The target is a DNA specificity domain-containing protein of a type I restriction-modification system, from an Oscillospiraceae bacterium; in such systems, the specificity subunit recognises the DNA sequence on which the enzyme complex acts. The chain considered here may be one domain of the whole protein.

Target sequence: MHLGELASVRSGLVLARKESREPTPYCYNLLTLRSIHPDGSIAQEDLSVFHASDPLKTEYLTQPGDIIVRLTTPYTAALIDSTTTGLVVSSNFMIIRTESNTLLPDYLFWLLNTPAVKRRIYTSTTSNVLSAVKASFFTQFQFHVPSIAQQERIGQIHKLARRETALLHQLAEEKEKYYAAILAREDSSMKRGTSV

The binder is a nanobody, a single antibody domain that reaches its target mainly through three loops, CDR1, CDR2 and CDR3. Its residues are numbered straight along the chain, not by an antibody scheme.

Starting binder sequence: QVQLQESGGGLVQPGGSLTLSCAASGYTFSTYSMGWFRQAPGKENEGVAAITSGPGLTTYADSVKGRFTISRDNAKDTVYLRMNSLKPEDTAIYYCASLNVNLRTGTSYAYWGQGTQVTVSS

Predicted structure:
Amino acid sequence: MHLGELASVRSGLVLARKESREPTPYCYNLLTLRSIHPDGSIAQEDLSVFHASDPLKTEYLTQPGDIIVRLTTPYTAALIDSTTTGLVVSSNFMIIRTESNTLLPDYLFWLLNTPAVKRRIYTSTTSNVLSAVKASFFTQFQFHVPSIAQQERIGQIHKLARRETALLHQLAEEKEKYYAAILAREDSSMKRGTSV
Amino acid sequence: QVQLQESGGGLVQPGGSLTLSCAASGYTFSTYSMGWFRQAPGKENEGVAAITSGPGLTTYADSVKGRFTISRDNAKDTVYLRMNSLKPEDTAIYYCASLNVNLRTGTSYAYWGQGTQVTVSS
């Protein structure tokens, strides 16, 4: 099946068309390329502010279950949840919204982040004449759609794997801080003890 | 119902300081972006400062950068504008505003407060 039969595909907002140079009451958090990390997570500290001249259409604002794909390397996809709704999506991204119960967002999120799919996106942009990923790449993307039960299983494993990996990274960072503090305290203690 | 109430305006000498407050009620304050706007006599309404929901990112008009600071206290449902080094051209009615977005209906609009007068004069 083609992805375009199971989801809507839309390029994000061309920001210049709606941008205000001054603060306006239509103040939004803006999704940036940097804010989408390689693991598909969105870092709130890397969002920007966007002031619109008019209220933005919700088709350009993130909604739960959206898949947002970076249109530059490494083409990482992010999955939108309740904590990342209402973000402005610029034309640096593709917005993919599943419209049927045949394709689950959690499964699509995993699929689009596989090395195989990322390679296909990369190959589509390496021509001397083609420099941008088009919506047609996604709408015409053919793949085998597994059963809902299989999609749920893959989505659940992916979600748990991402959570485990994130916790391991957090633990590693905390251990680095802990040992840095211990070594600094030991160094200070030795300097006081050797000053005799 | 959504209500925004400004306070802290008044008369101040050039170079002085004021802090404006905007208390919000009738909605979940932490989910909405907030901003300060002003209208001087004979001039259009202009944006002064804004702060987003969530990460609390701030933006300032060039005319107030380095002098004004916007902040929010989600526990008190209040946004603040601390104004330092005030100039006569800062004289205006200051309004707070809150962006409301209804993702279900696709409609959005701003709620506005009643305004508070700031006068910078010797």

The site on the target is a largely uncharged surface. Target loop P23 to Y26 runs into a strand, C27 to N29, and a second strand segment, S48 to H51, lies within reach of the same binder loops. Target residues Q44, P55, T58 and L61 mark its outer parts. In the starting pose, binder CDR1 residue S33 hydrogen-bonds to the backbone of target C27. From CDR2, T52 and S53 bond to target N29, while L57 covers target L47, S48 and V49. From CDR3, L99 lies along target P25 to Y28 and L103 rests on target T58 and L61. Framework residues F37 and W112 add contacts at target P25.

Everything here, structures and outcomes alike, is computed by a model rather than measured in a laboratory, so whether any of these designs really binds is unknown.

The first candidate carries three swaps, S53A in CDR2 and L99A and V101T in CDR3, written S53→A, L99→A and V101→T. The modelled interaction gets weaker, and the starting design remains the running best. Before the swaps, S53 bonds to target N29 through its own backbone, L99 covers target P25, Y26, C27 and Y28, and V101 only grazes target Y28 and L61. Afterwards the model no longer places any of the three with confidence. The likeliest chemical cost is at 99, where alanine offers much less greasy surface than leucine, though the swaps are not separated here.

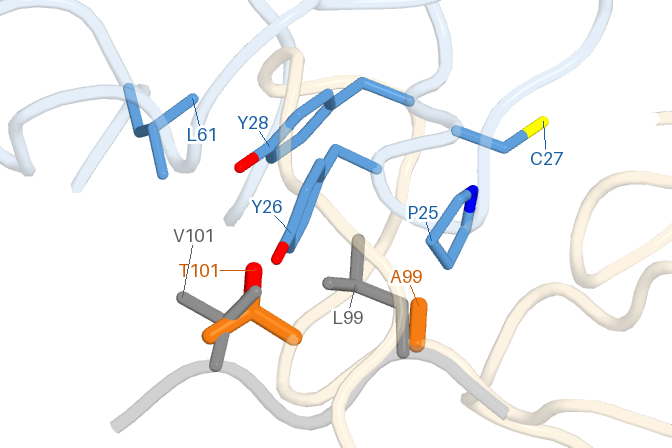
Binder swaps L99→A and V101→T near target residues P25, Y26, C27, Y28 and L61, with the old side chains in gray, the new ones in orange and the target's residues in blue. The close-ups each come from a single predicted structure, whose polar contacts are dashed; the text counts only contacts that most of the models share.

The next candidate keeps V101 and makes only S53→A and L99→A. Again the modelled interaction gets weaker, and the running best is unchanged. V101→T is therefore not needed for the decline. S53 loses its confidently placed backbone bond to target N29, and L99 its cover over target P25 to Y28. Since alanine still has a backbone, the lost side chain at 53 does not directly explain the first loss; the shortened side chain at 99 may matter more.

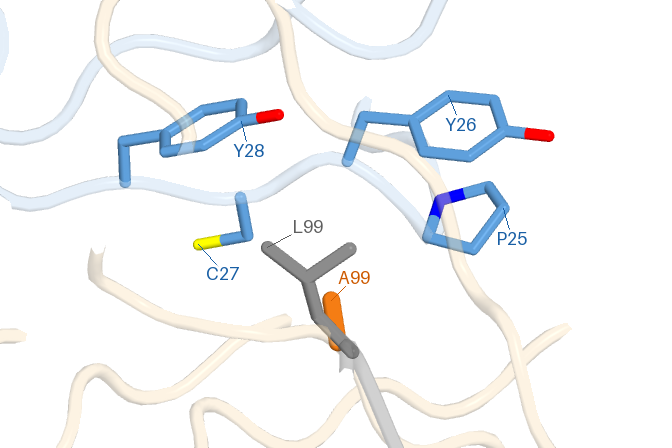
Binder swap L99→A beside target residues P25, Y26, C27 and Y28, laid onto the earlier pose.

A candidate with L57→I in CDR2 and L99→F and S108→D in CDR3 follows. Its modelled interaction is weaker than that of the running best, which stays in place. L57 had covered target L47, S48 and V49, L99 the stretch from P25 to Y28, and S108 had rested on target P55; none of the replacements settles into a trusted position. Aspartate probably suits the last spot poorly, because it sets a charge against a nonpolar proline, but the bulkier ring at 99 could equally be at fault.

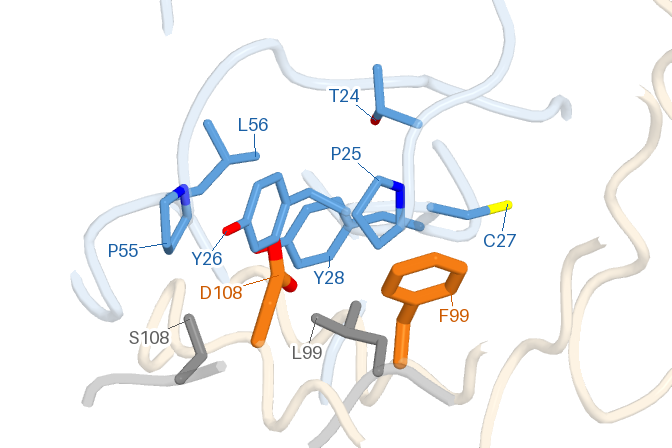
Binder swaps L99→F and S108→D near target residues T24, P25, Y26, C27, Y28, P55 and L56.

Two neighbours in CDR2 change together in the next candidate, G54→Y and P55→W, along with Y109→L in CDR3. The modelled interaction gets weaker, so the starting design is still the one to beat. P55 had sat against target N29 and Q44, while G54 and Y109 made only passing contact, with target Q44 and Y26 respectively. None of the new side chains has a dependable placement. Two large aromatic residues in place of a glycine and a proline may simply be too much bulk for this edge.

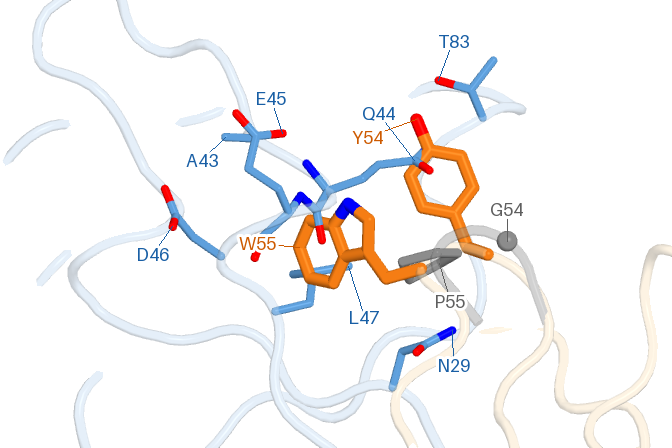
Binder swaps G54→Y and P55→W near target residues N29, A43, Q44, E45, D46, L47 and T83.

In another candidate, T52→M and T59→V alter CDR2 and L99→F alters CDR3. Here too the modelled interaction weakens, and the running best holds. T52 had both hydrogen-bonded to target N29 and packed against N29 and V49; T59 had touched target H51; L99 had its usual place over P25 to Y28. The model cannot position the replacements reliably. Methionine cannot replace threonine's side-chain hydroxyl, which plausibly costs the polar contact with N29, though three swaps share the result.

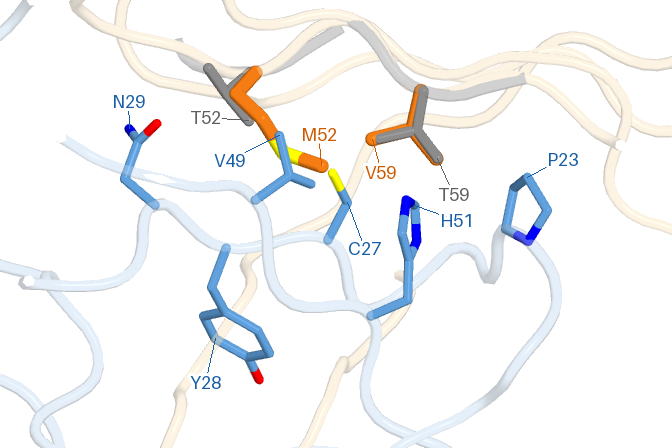
Binder swaps T52→M and T59→V near target residues P23, C27, Y28, N29, V49 and H51.

The next candidate combines A50→S and P55→T in CDR2 with A110→I in CDR3. The modelled interaction gets weaker and nothing is carried forward. A50 had sat close to target C27, P55 against target N29 and Q44, and A110 against target P25, and all three contacts lose their confident placement. One possible reason is size: isoleucine is much larger than the alanine it replaces at 110.

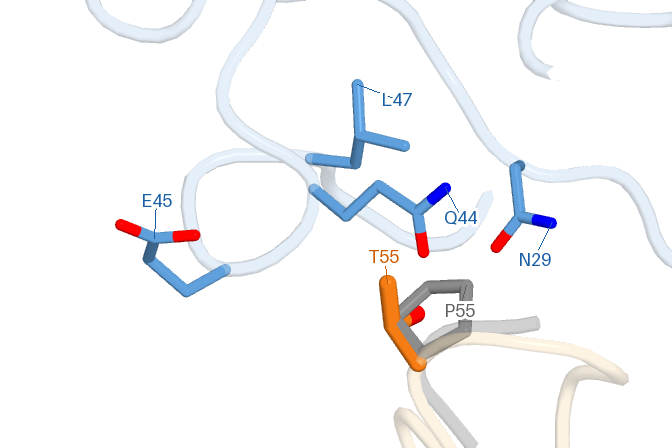
Binder swap P55→T near target residues N29, Q44, E45 and L47.

T52→N, T59→K and S108→K make up the following candidate. The modelled interaction is weaker than before, leaving the starting design as the running best. T52's bond and packing at target N29 and V49, T59's contact with target H51 and S108's with target P55 all give way to uncertain placements. Two long, positively charged lysines probably fit poorly where small, neutral side chains had been. Asparagine is polar like threonine, so polarity alone may not be enough at 52.

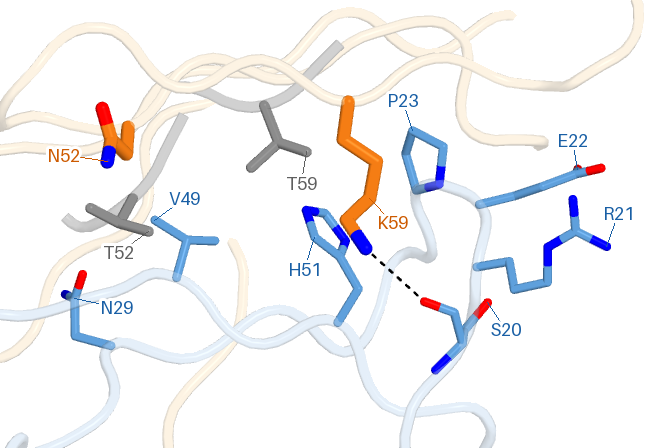
Binder swaps T52→N and T59→K near target residues S20, R21, E22, P23, N29, V49 and H51.

Now F29→S in CDR1, P55→V in CDR2 and T105→S in CDR3 are tried together. The modelled interaction gets stronger, and this candidate, with all three swaps, becomes the running best. Residues 29 and 105 have no steady contact with the target before or after. V55 keeps the proline's contacts with target N29 and Q44, while T59, itself unchanged, loses its contact with target H51. The contacts do not explain the gain, and no one swap can claim it.

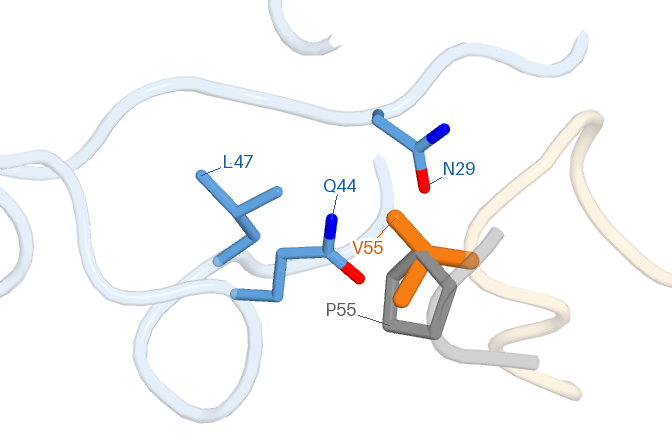
Binder swap P55→V near target residues N29, Q44 and L47.

Built on that design, the next candidate makes L99→G and S108→T in CDR3. The modelled interaction becomes much weaker, and the running best stays. In the new running best, L99 packs on target Y26 and Y28, and S108 merely brushes target P55 and L56. Neither replacement is placed with confidence. Glycine has no side chain with which to cover the two tyrosines, a plausible reason for the large drop, although S108→T is not ruled out.

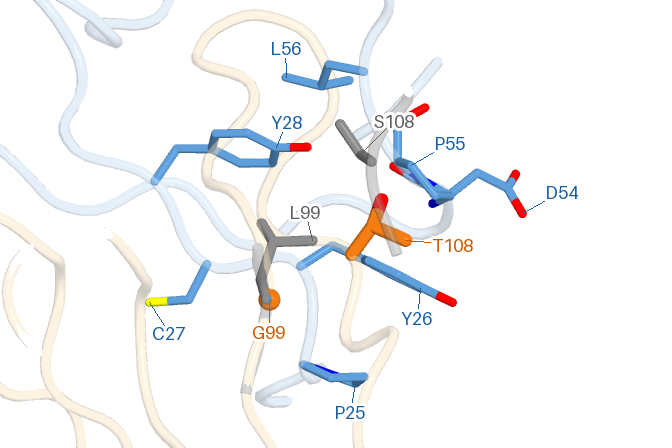
Binder swaps L99→G and S108→T near target residues P25, Y26, C27, Y28, D54, P55 and L56.

T52→Y in CDR2 is joined by L103→M and G106→Y in CDR3. This candidate's modelled interaction is far weaker, and it is set aside. T52 had bonded to target N29 and packed on N29 and V49, L103 had rested on target T58 and L61, and G106 had lightly met target T58. All of this becomes uncertain. Tyrosine is much larger than either threonine or glycine, so crowding at 52, at 106 or at both is a reasonable suspicion.

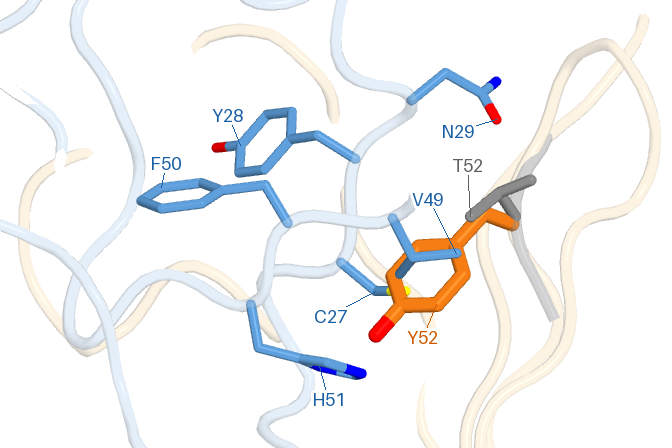
Binder swap T52→Y near target residues C27, Y28, N29, V49, F50 and H51.

The next candidate returns CDR2 to its original proline with V55→P and makes L103→Y in CDR3. The modelled interaction gets stronger, and both swaps are carried into a new running best. P55 now packs only on target N29, where V55 had also reached Q44. Y103 keeps L103's contacts with target T58 and L61 and adds Q63, and nearby V101 gains a contact with target L61. Tyrosine's larger, partly polar ring may suit this mixed patch, but the two swaps are not tested apart.

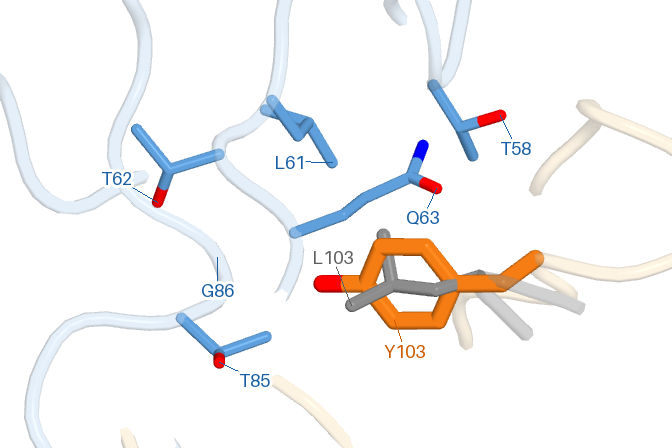
Binder swap L103→Y near target residues T58, L61, T62, Q63, T85 and G86.

S53→A and L99→A return in another candidate, now with Y103→L. The modelled interaction gets much weaker, and the running best is kept. S53's backbone bond to target N29, L99's packing on target Y26 and Y28, and Y103's contacts with target T58, L61 and Q63 all lose their clear placement. Both CDR3 swaps shrink the side chain, so lost contact surface is a likely cause, without showing which swap costs more.

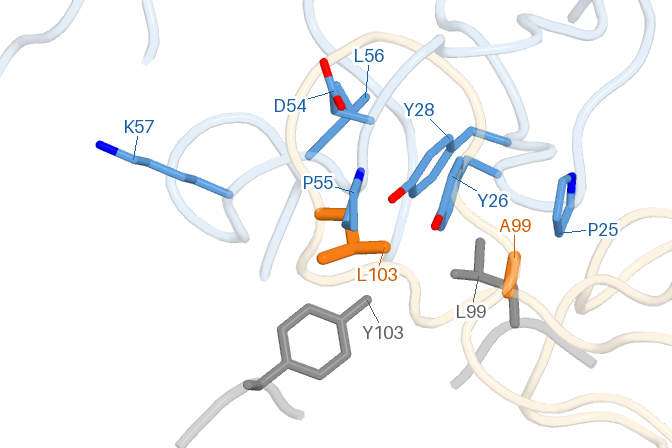
Binder swaps L99→A and Y103→L near target residues P25, Y26, Y28, D54, P55, L56 and K57.

With S53 left intact, L99→A and V101→T are made together. The modelled interaction is again much weaker, and no change is kept. L99 had packed on target Y26 and Y28 and V101 on target L61; neither replacement is reliably placed. The decline does not need S53→A. Both swaps remove greasy surface from CDR3, the probable common cost.

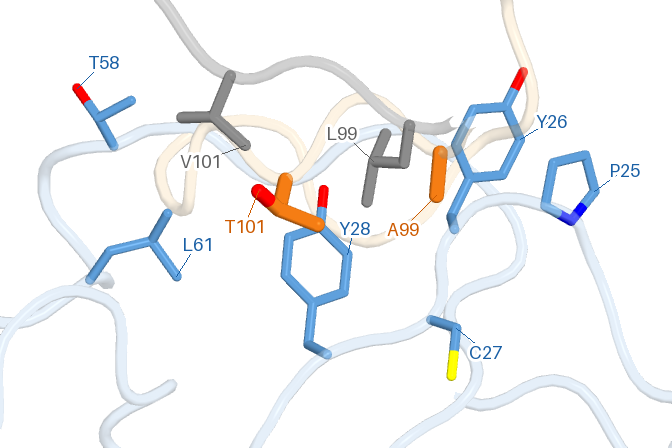
Binder swaps L99→A and V101→T near target residues P25, Y26, C27, Y28, T58 and L61.

Y32→N in CDR1 and T52→E in CDR2 come next. The modelled interaction weakens greatly, and the running best stands. Y32 had packed on target Y28 and G86 while its side chain bonded to the backbone of target N29 and G86; T52 had packed on target C27 and N29 and bonded to N29. Neither new residue finds a confident position. Asparagine lacks tyrosine's broad ring, and that may undo much of the CDR1 contact, though the charged glutamate could contribute as well.

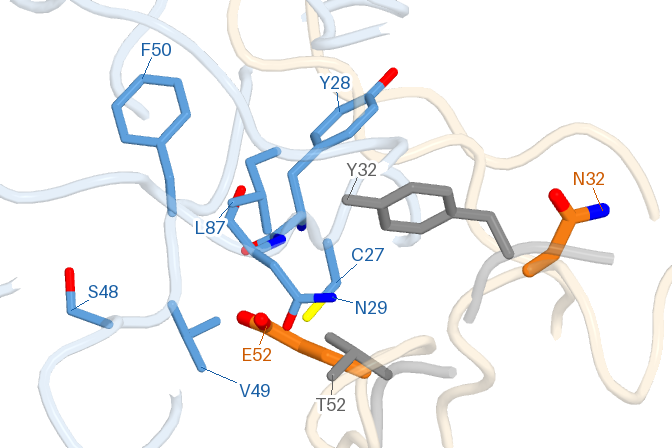
Binder swaps Y32→N and T52→E near target residues C27, Y28, N29, S48, V49, F50 and L87.

A further candidate has P55→V in CDR2 with V101→I and A110→D in CDR3. Its modelled interaction is far weaker, so none of the swaps is adopted. P55 had packed on target N29, V101 on target L61, and A110 on target P25 and Y26, and the model loses confidence in all three places. Valine at 55 was part of an earlier gain, so it is not an obvious culprit; the charge that aspartate brings to the P25 and Y26 surface is a likelier one.

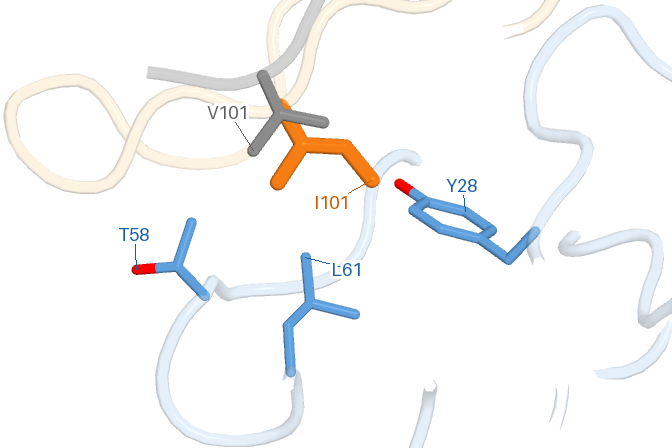
Binder swap V101→I near target residues Y28, T58 and L61.

The overall best is therefore the candidate that brought in Y103 and restored P55. It differs from the starting design by F29→S, L103→Y and T105→S, and its modelled interaction is far stronger than the start's, with moderate confidence in the predicted interface.

Final binder sequence: QVQLQESGGGLVQPGGSLTLSCAASGYTSSTYSMGWFRQAPGKENEGVAAITSGPGLTTYADSVKGRFTISRDNAKDTVYLRMNSLKPEDTAIYYCASLNVNYRSGTSYAYWGQGTQVTVSS

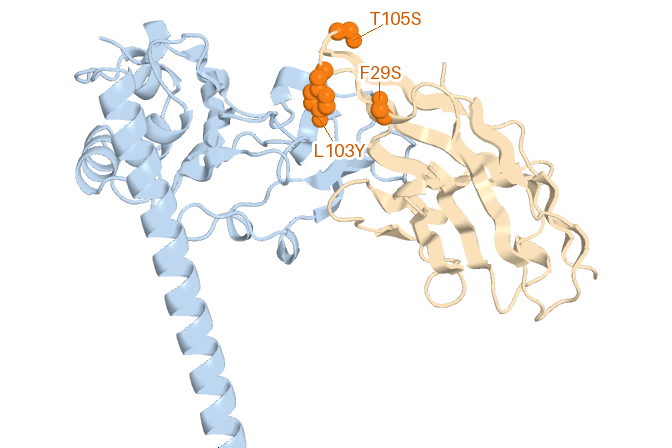
The whole complex, with the target in pale blue, the binder in pale orange and the side chains that differ from the start as orange spheres.

What the predictions favor is a neutral, closely fitted surface from all three loops. At the centre, position 99 wants leucine, set against target Y26 and Y28. Alanine, glycine and phenylalanine there all accompany weaker predictions, and L99→A is the one swap common to four such candidates. Other swaps were always present, so this is strong suspicion rather than proof.

Position 52 favors threonine, small and able to bond to target N29: methionine, asparagine, tyrosine and glutamate each appear only in weaker candidates. Next to it, S53 reaches N29 through its backbone, so its side chain's role remains unclear. In CDR1, the predictions favor keeping Y32, whose ring and hydrogen bonds serve target Y28, N29 and G86, though its only replacement came with T52→E.

Toward target T58, L61 and Q63, position 103 favors a broad side chain. Tyrosine arrives with a gain, while methionine and a return to leucine arrive with losses, always in company. Beside it, V101 is best left as a modest greasy residue, since both threonine and isoleucine coincide with declines. Position 55 is more forgiving: proline and valine both occur in improved designs, whereas tryptophan and threonine occur only in weaker ones. Positions 29 and 105 accept serine, for reasons the contacts do not reveal.

The predictions advise against charge or added bulk at 59, 108 and 110, where lysine, aspartate or larger residues appear only in weakened candidates. Even T59→V, close in size to the original, sits in one of them. The safest course they suggest is to keep the small residues at these edges, preserve L99 and T52, and look for gains at the rim around 103, changing one position at a time so that each effect can be read.